# Side-chain edits in a minibinder against an actinomycete thioesterase

The target is a thioesterase from Actinomycetota, possibly a single domain of a larger protein. The site combines a helical surface with the adjoining strands and loops. The binder, 70 residues long, meets it with two helices and a C-terminal loop. All structures here are models, and every effect on binding is predicted from them rather than measured.

Target sequence: MSETLWDVERLTEATRQSVPMAAQTRVEVVEAERGRVVLRMPLEGNGNHIGTMYAGALFALCEFPGGTLFSTTFDASRYYPIVKGVDISFRKFAGTDITVEASMSEEEAARIAAAADEHGKADYDLVMELKDTGGNVVAISTNRYQMRSHGI

Starting binder: GDDDDDDEDDEYLRRYSRKVMKLFRELRKVERKLKKVKDPDGEEAKKLKKKIDSLEFKLLRLIFFLVKNN

In silico complex, binder last:
């Protein structure tokens, strides 16, 4: 897919249409470039009974970047991703809009692609910090993925 | 481990892979048609460009829906 698909408005719409719950969160892709994406979830509409972000919304926010980062990093005509698991730890109350950045170096992406070429699949992790508007880490996730070559 | 017990998961994943590949084949077919259009600003070219946009969006949606390994 072309780099013109890294338009953040288009990536936002694709995220919101991937599952109905994503649309309800009003999640936004705010930055996208090769090997790096930033998503934001508004507090409004995603609050719990005390007015901080619902833990399920934080889980959704940490899960959304996997596909977005894949689309800016790997060739979808050759590979496809699956999620194997997600570990999230809640560190502080999330009292604002929350952002998450996911990134992968070109060296690491090349290593993963080479392993998928040689073995048909390659596992990799993303470690992500979810941050409030003050830059405080409110949650940390470790997401486990497997990239597979098509046809296996 | 999870990685070793995947007969039904492998079949599901292969079906997902074929769905993605089918969309890429259709996308490339439409892209080739667009290259053959005589007037790049004409109505046929506009229709083909809209089809390409739609197919790329469907591919993005599939990518953004990650398949869990059972």
């Amino acid at each position: 897919m072309s780099e013109t698909l890294w338009d953040v408005e288009r990536l936002t719409e694709a995220t919101r249409q991937s599952v109905p719950m994503a649309a309800q969160t009003r999640v936004e892709v705010v930055e996208a470039e090769r090997g790096r994406v930033v998503l934001r979830m508004p507090l409004e509409g995603n609050g719990n009974h005390i007015g901080t972000m619902y833990a399920g919304a934080l889980f959704a926010l940490c899960e959304f970047p996997g596909g977005t980062l894949f689309s800016t990093t790997f060739d979808a005509s050759r590979y496809y991703p699956i999620v194997k698991g997600v570990d999230i730890s809640f560190r502080k109350f999330a009292g604002t809009d929350i952002t998450v950045e996911a990134s992968m170096s070109e060296e690491e992406a090349a290593r993963i692609a080479a392993a998928a070429d040689e073995h048909g699949k390659a596992d990799y992790d993303l470690v992500m910090e979810l941050k409030d508007t003050g830059g405080n880490v409110v949650a940390i996730s470790t997401n486990r993925y497997q990239m597979r070559s098509h046809g296996i | 481990g999870d990685d070793d017990d995947d007969d039904e998961d492998d079949e599901y994943l292969r079906r997902y892979s074929r769905k993605v590949m089918k969309l890429f084949r259709e996308l490339r077919k439409v892209e080739r048609k667009l290259k053959k259009v005589k007037d790049p600003d004409g109505e046929e070219a506009k229709k083909l460009k809209k089809k390409i946009d739609s197919l790329e969006f469907k591919l993005l949606r599939l990518i953004f829906f990650l398949v869990k390994n059972n």

Each mutant is built on the current lead, the best design so far, and compared with it. Headings name binder residues.

## Leucine 59 to isoleucine

Leu59, in the binder's second helix, rests against target Met1. The calculation favors the edit, and the mutant becomes the current lead. Ile59 touches the same methionine, so the contacts do not explain the gain.

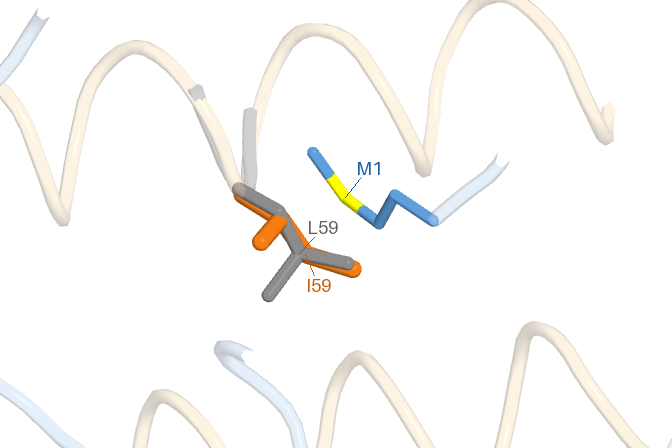
Leucine 59 to isoleucine beside target Met1, with the old side chain gray, the new one orange and target residues blue. In every panel, a dashed line is a polar contact in that particular model; the text follows the consensus of the predictions, so the two can differ.

## Isoleucine 63 to leucine, phenylalanine 65 to glutamine, lysine 68 to tryptophan

Second-helix Ile63 contacts target Phe70, Ala76 and Pro81. In the binder's loop, Phe65 meets target Val19, while Lys68 touches target Val83 and forms a salt bridge with Glu63. The modelled interaction is essentially unchanged, and the lead stays. Leu63 keeps only Ala76 and Trp68 grazes Glu63, but Gln65 hydrogen-bonds to the target's Ser18 backbone, perhaps offsetting those losses.

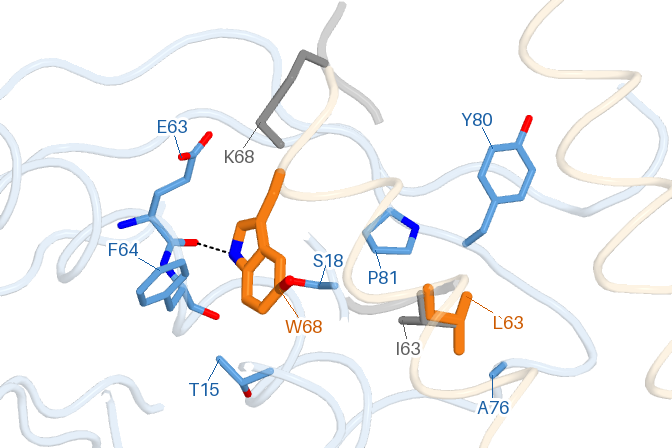
Isoleucine 63 to leucine and lysine 68 to tryptophan, with target Glu63, Ala76 and Pro81.

## Arginine 14 to aspartate, tyrosine 16 to phenylalanine, methionine 21 to isoleucine, phenylalanine 64 to tryptophan

On the first helix, Arg14 brushes target Ile152, Tyr16 contacts Tyr80, and Met21 contacts His150. Binder Phe64, on the second, lies against target Leu11, Ala14, Thr15, Gly67, Thr68 and Ser71. This mutant is strongly disfavored by the calculation. Ile21 retains His150, but Asp14 and Phe16 have no lasting partners. Trp64 leaves Leu11, Ala14 and Ser71 and reaches Ser18, suggesting that it is too bulky, although the other edits may share the cost.

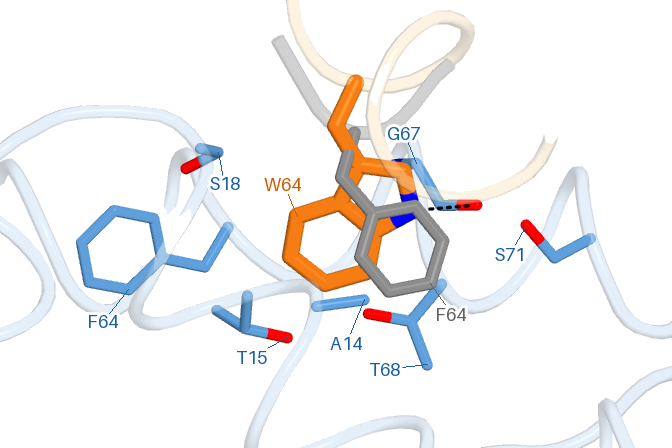
Phenylalanine 64 to tryptophan among target Ala14, Thr15, Ser18, Gly67, Thr68 and Ser71.

## Arginine 61 to lysine

Second-helix Arg61 lies along target Gln17 and hydrogen-bonds to its backbone. The calculation is indifferent to this edit, which is not kept. Lys61 also bonds to Gln17 and touches target Ala14, so either long, basic side chain seems adequate.

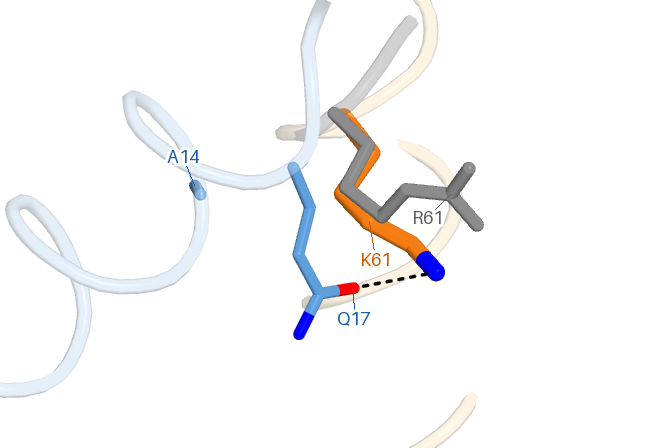
Arginine 61 to lysine beside target Ala14 and Gln17.

## Leucine 66 to proline

Leu66, in the binder's loop, sits against target Gly66 and Pro81. The modelled interaction gets weaker, and the lead stays. Pro66 only skims target Pro81, Ile82 and Val83, while binder Phe64 slips from Ala14 and Ser71 toward Ser18. Proline restricts the backbone and, with these neighbors, may keep the loop from settling.

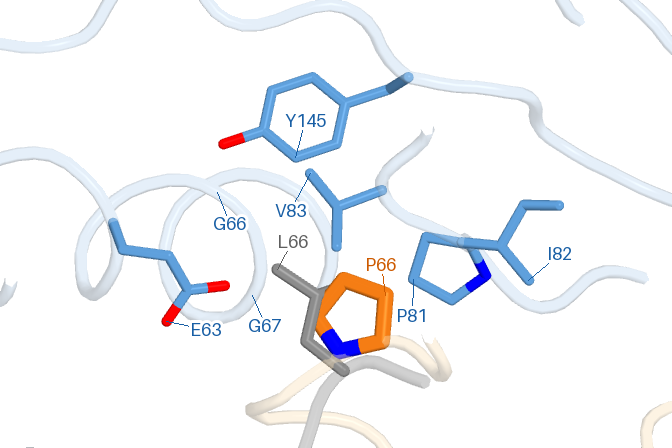
Leucine 66 to proline near target Gly66, Pro81, Ile82 and Val83.

## Aspartate 10 to tyrosine, leucine 13 to glutamine, arginine 28 to asparagine, leucine 60 to tyrosine

On the first helix, Asp10 lightly touches target Arg148, Leu13 contacts Tyr80, Ile82 and Arg148, and Arg28 grazes Ser77. Second-helix Leu60 nestles among target Met1, Leu5, Leu11 and Ala14. Together the edits are expected to hurt badly. Tyr10 finds Ile152 and Asn28 loses contact. Gln13 keeps only Arg148, and Tyr60 meets Leu5 and Ser71, abandoning Leu11 and Ala14. Disrupting the hydrophobic packing of both leucines is a plausible cause.

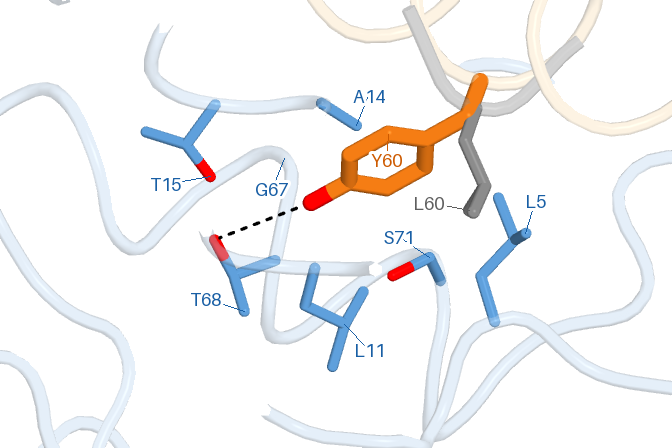
Leucine 60 to tyrosine with target Leu5, Leu11, Ala14 and Ser71.

## Arginine 61 to lysine, phenylalanine 64 to isoleucine, leucine 66 to proline

Binder Arg61 bonds to target Gln17, binder Phe64 spans the helices carrying target Leu11 and Gly67, and binder Leu66 meets target Gly66 and Pro81. The modelled interaction gets stronger, and all three edits enter the lead.

Ile64 confines itself to target Leu11 and Ala14, while Pro66 now fits closely against Gly67, Pro81, Ile82, Val83 and Tyr145. Lys61 adds a backbone hydrogen bond to Ser18, and binder Phe65 gains Thr15 and Ser18. Alone, the lysine is neutral and the proline disfavored, so the smaller residue at 64 may give the loop room to seat itself. Isoleucine is not tested separately, however, and the credit belongs to the combination.

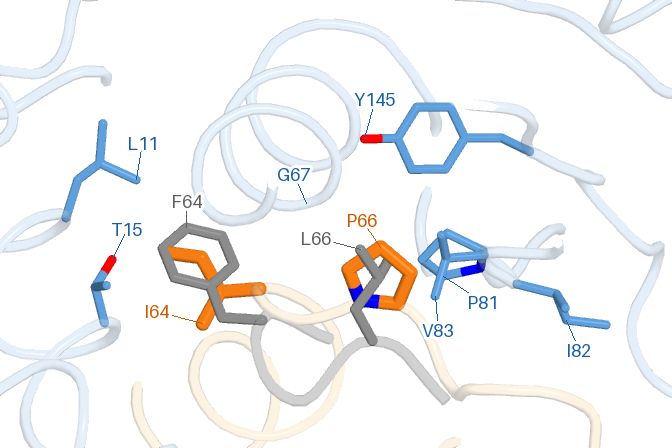
Phenylalanine 64 to isoleucine and leucine 66 to proline, with target Leu11, Gly67, Pro81, Ile82, Val83 and Tyr145.

## Aspartate 2 to glutamate, phenylalanine 24 to asparagine, phenylalanine 57 to methionine

Binder Asp2 has no stable partner. First-helix Phe24 covers target Ala76 and Ser77, and second-helix Phe57 covers Arg10, Glu13, Ala14 and Gln17. The calculation disfavors this mutant. Glu2 remains free, Asn24 hydrogen-bonds to the Ala76 backbone, and Met57 loses Gln17. The new bond probably cannot repay the surface that the two rings buried.

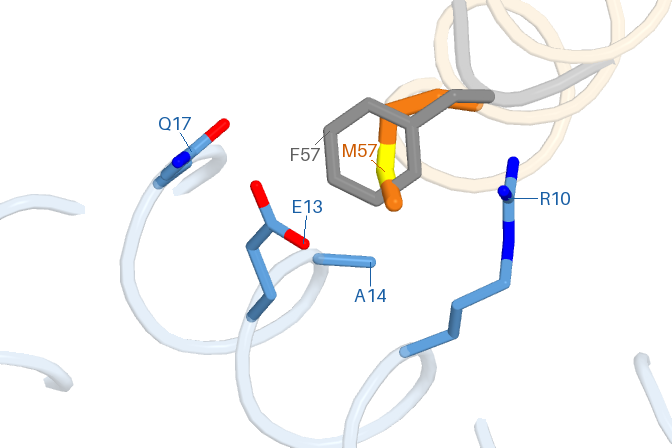
Phenylalanine 57 to methionine against target Arg10, Glu13, Ala14 and Gln17.

## Serine 17 to threonine, isoleucine 63 to tyrosine, phenylalanine 65 to tyrosine

First-helix Ser17 touches target Tyr80 and hydrogen-bonds to His150. Binder Ile63 meets target Phe70, Ser71 and Ala76, and binder Phe65 meets target Thr15, Ser18, Val19 and Phe64. The modelled interaction gets much weaker. Thr17 loses the hydrogen bond, Tyr65 loses Thr15 and Ser18, and Tyr63 finds no additional partners. Binder Val67 also loses its backbone bond to target Pro81, suggesting that the larger side chains unseat the loop.

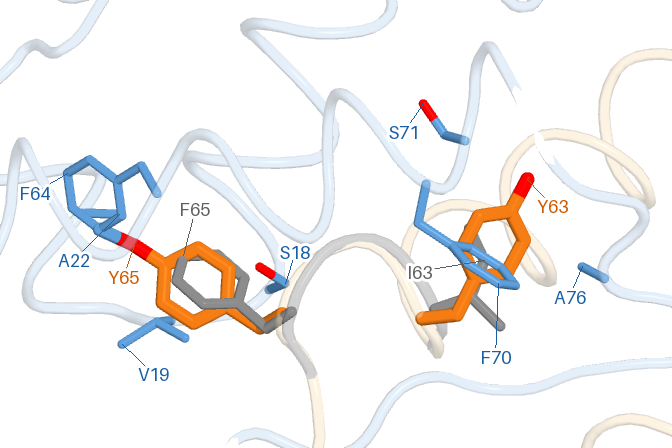
Isoleucine 63 and phenylalanine 65 to tyrosine, with target Ser18, Val19, Phe64, Phe70, Ser71 and Ala76.

## Lysine 35 to alanine

First-helix Lys35 makes no consistent target contact. The edit is expected to make little difference, and the lead stays. Ala35 likewise lies outside the interface, which probably explains the tolerance.

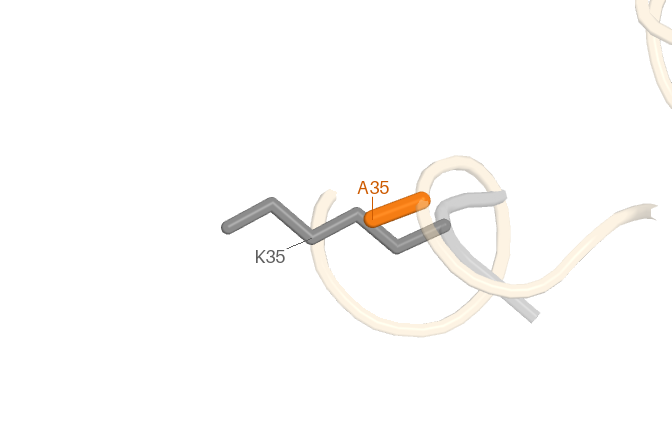
Lysine 35 to alanine, with no target residue near enough to draw.

## Arginine 28 to aspartate, aspartate 53 to asparagine, isoleucine 64 to lysine

Binder Arg28 brushes target Ser77. On the second helix, Asp53 forms a salt bridge and a backbone hydrogen bond with target Arg10, and Ile64 contacts Leu11 and Ala14. The calculation weighs heavily against this mutant. The binder shifts on the target, Asp28 loses contact, and Asn53 keeps only the hydrogen bond, although binder Glu56 now pairs with Arg10. Lys64 leaves the hydrophobic patch, probably because burying a charge there is costly.

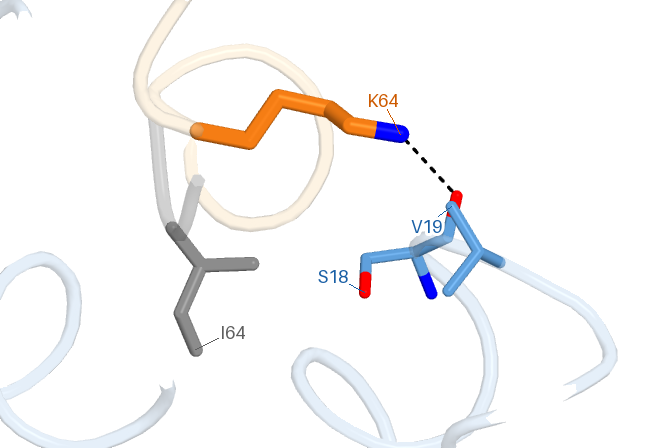
Isoleucine 64 to lysine near target Ser18 and Val19, with the old binder laid onto the new pose.

## Isoleucine 52 to leucine, glutamate 56 to leucine, isoleucine 63 to alanine, lysine 68 to isoleucine

On the second helix, Ile52 grazes target Ser2, Glu56 hydrogen-bonds to it, and Ile63 contacts Phe70, Ser71 and Ala76. Binder Lys68 skims target Val83. These edits are expected to hurt and are dropped. Leu52 loses contact, Leu56 and Ile68 touch only lightly, and Ala63 retains just Phe70. Alanine may underfill its site, though lost hydrogen bonds, including the one between binder Asp53 and target Arg10, could also matter.

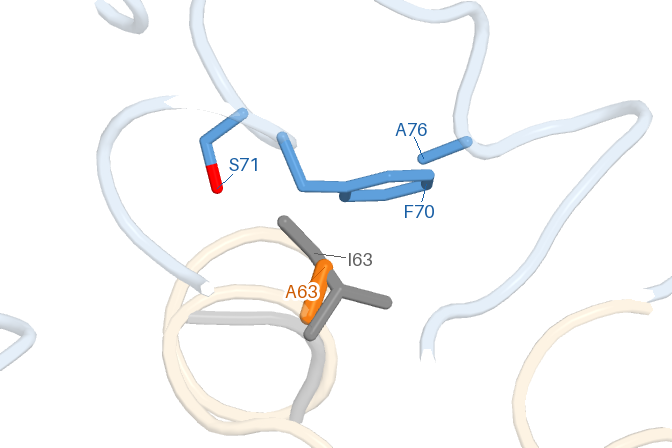
Isoleucine 63 to alanine beside target Phe70, Ser71 and Ala76.

## Methionine 21 to glutamine, phenylalanine 24 to methionine, glutamate 31 to threonine, leucine 60 to glycine

Along the first helix, Met21 contacts target His150, Phe24 covers Ala76 and Ser77, and Glu31 brushes Met1 and Ser2. Binder Leu60 contacts target Leu11 and Ala14. The mutant is sharply disfavored by the calculation. It cannot be placed reliably on the target, so its contacts are unknown. Gly60 is one suspect, since glycine removes hydrophobic packing and tends to destabilize helices.

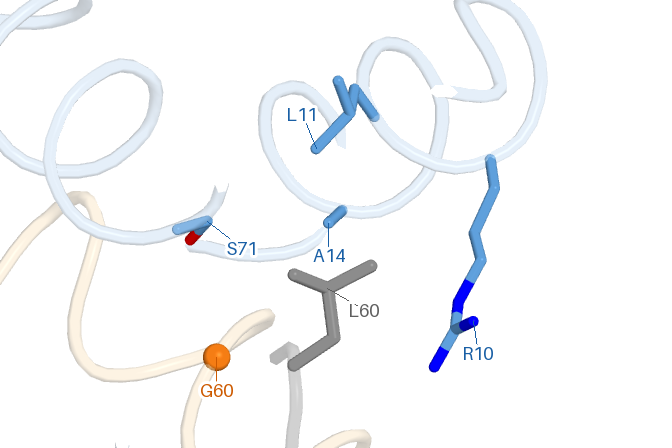
Leucine 60 to glycine with target Arg10, Leu11, Ala14 and Ser71.

## Valine 67 to alanine

Val67, in the binder's loop, forms backbone-to-backbone hydrogen bonds with target Pro81 and Val83. The modelled interaction holds steady, and valine is retained. Ala67 keeps the Pro81 bond but not the Val83 bond. This position seems to act through its main chain, with some slack.

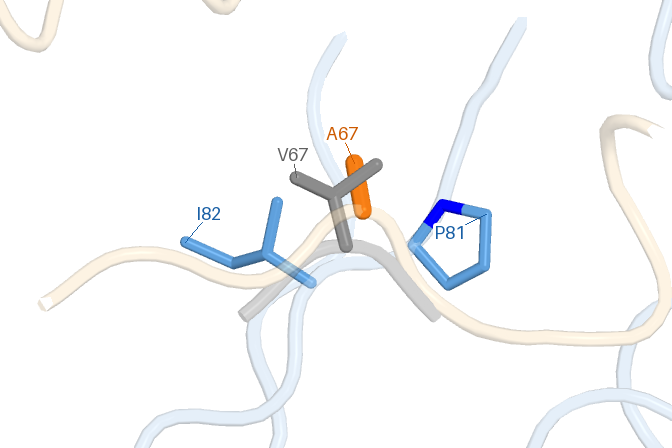
Valine 67 to alanine beside target Pro81 and Ile82.

## Phenylalanine 24 to tyrosine

Binder Phe24 covers target Ala76 and Ser77. The calculation has no real preference, so phenylalanine stays. Tyr24 preserves both contacts and hydrogen-bonds to the Ser77 backbone, a bond that may merely replace one to water.

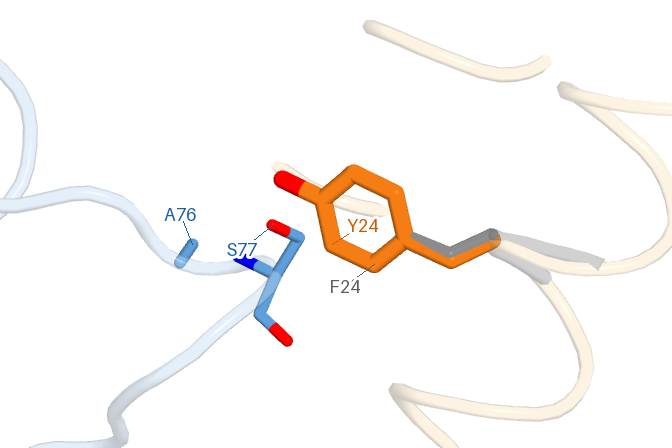
Phenylalanine 24 to tyrosine against target Ala76 and Ser77.

## Arginine 28 to tryptophan, alanine 45 to glycine, isoleucine 63 to valine, lysine 68 to glutamine

Binder Arg28 and Lys68 lightly touch target Ser77 and Val83, respectively. On the second helix, Ala45 has no partner, and Ile63 meets target Phe70, Ser71 and Ala76. The edits are expected to help and all pass into the lead. Trp28 lies against Ser77, which binder Met21 now also reaches. Val63 keeps Phe70 and Ala76, Gln68 still grazes Val83, and Gly45 touches no target residue. Fuller coverage of Ser77 may explain the gain, but no edit is isolated.

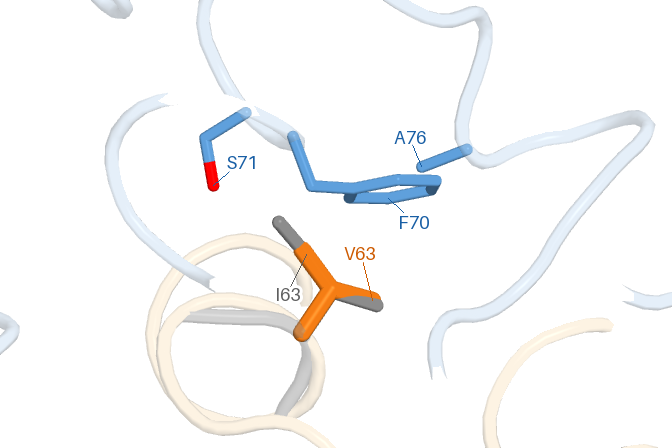
Isoleucine 63 to valine beside target Phe70, Ser71 and Ala76.

## The final design and what the target wants

This last mutant is the best overall, strongly favored over the start by the calculation, and its interface is modelled with confidence. It carries Trp28, Gly45, Ile59, Lys61, Val63, Ile64, Pro66 and Gln68.

Final binder: GDDDDDDEDDEYLRRYSRKVMKLFRELWKVERKLKKVKDPDGEEGKKLKKKIDSLEFKILKLVIFPVQNN

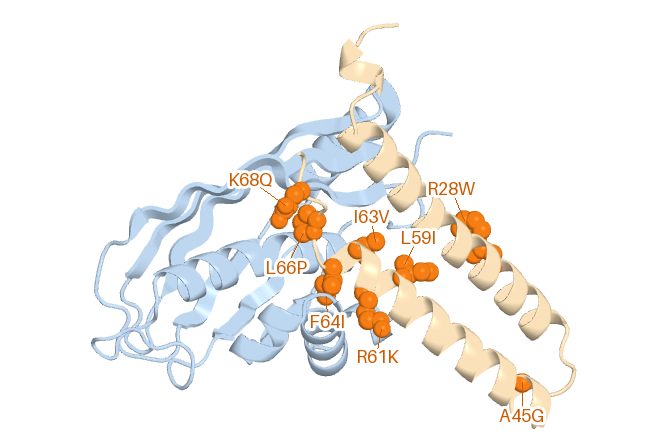
The final complex, with the target pale blue, the binder pale orange and side chains that differ from the start as orange spheres.

On the binder's second helix, the predictions favor medium-sized aliphatic residues: Leu60 and Ile64 against target Leu11 and Ala14, and valine or isoleucine at 63 against Phe70 and Ala76. Beside them, they favor aromatic Phe57 over the target helix, acidic Asp53 opposite Arg10, and lysine or arginine at 61 near Gln17.

In the loop, they favor Phe65 against target Val19 and Pro66 against the strand from Pro81 to Val83, with the main chain of binder Val67 and Asn69 hydrogen-bonding to that strand. Proline is favored only in the company of Lys61 and Ile64.

On the first helix, they favor hydrophobic Leu13 at target Ile82, Tyr16 at Tyr80, a small hydrogen-bonding Ser17 at His150, and aromatic rings at 24 and 28 over the loop containing Ser77.

Mutants with tyrosine or glycine at binder position 60, tyrosine or alanine at 63, or tryptophan or lysine at 64 are all disfavored. Each carries other edits too, but together they suggest avoiding excess bulk, cavities and buried charge at the center of this interface.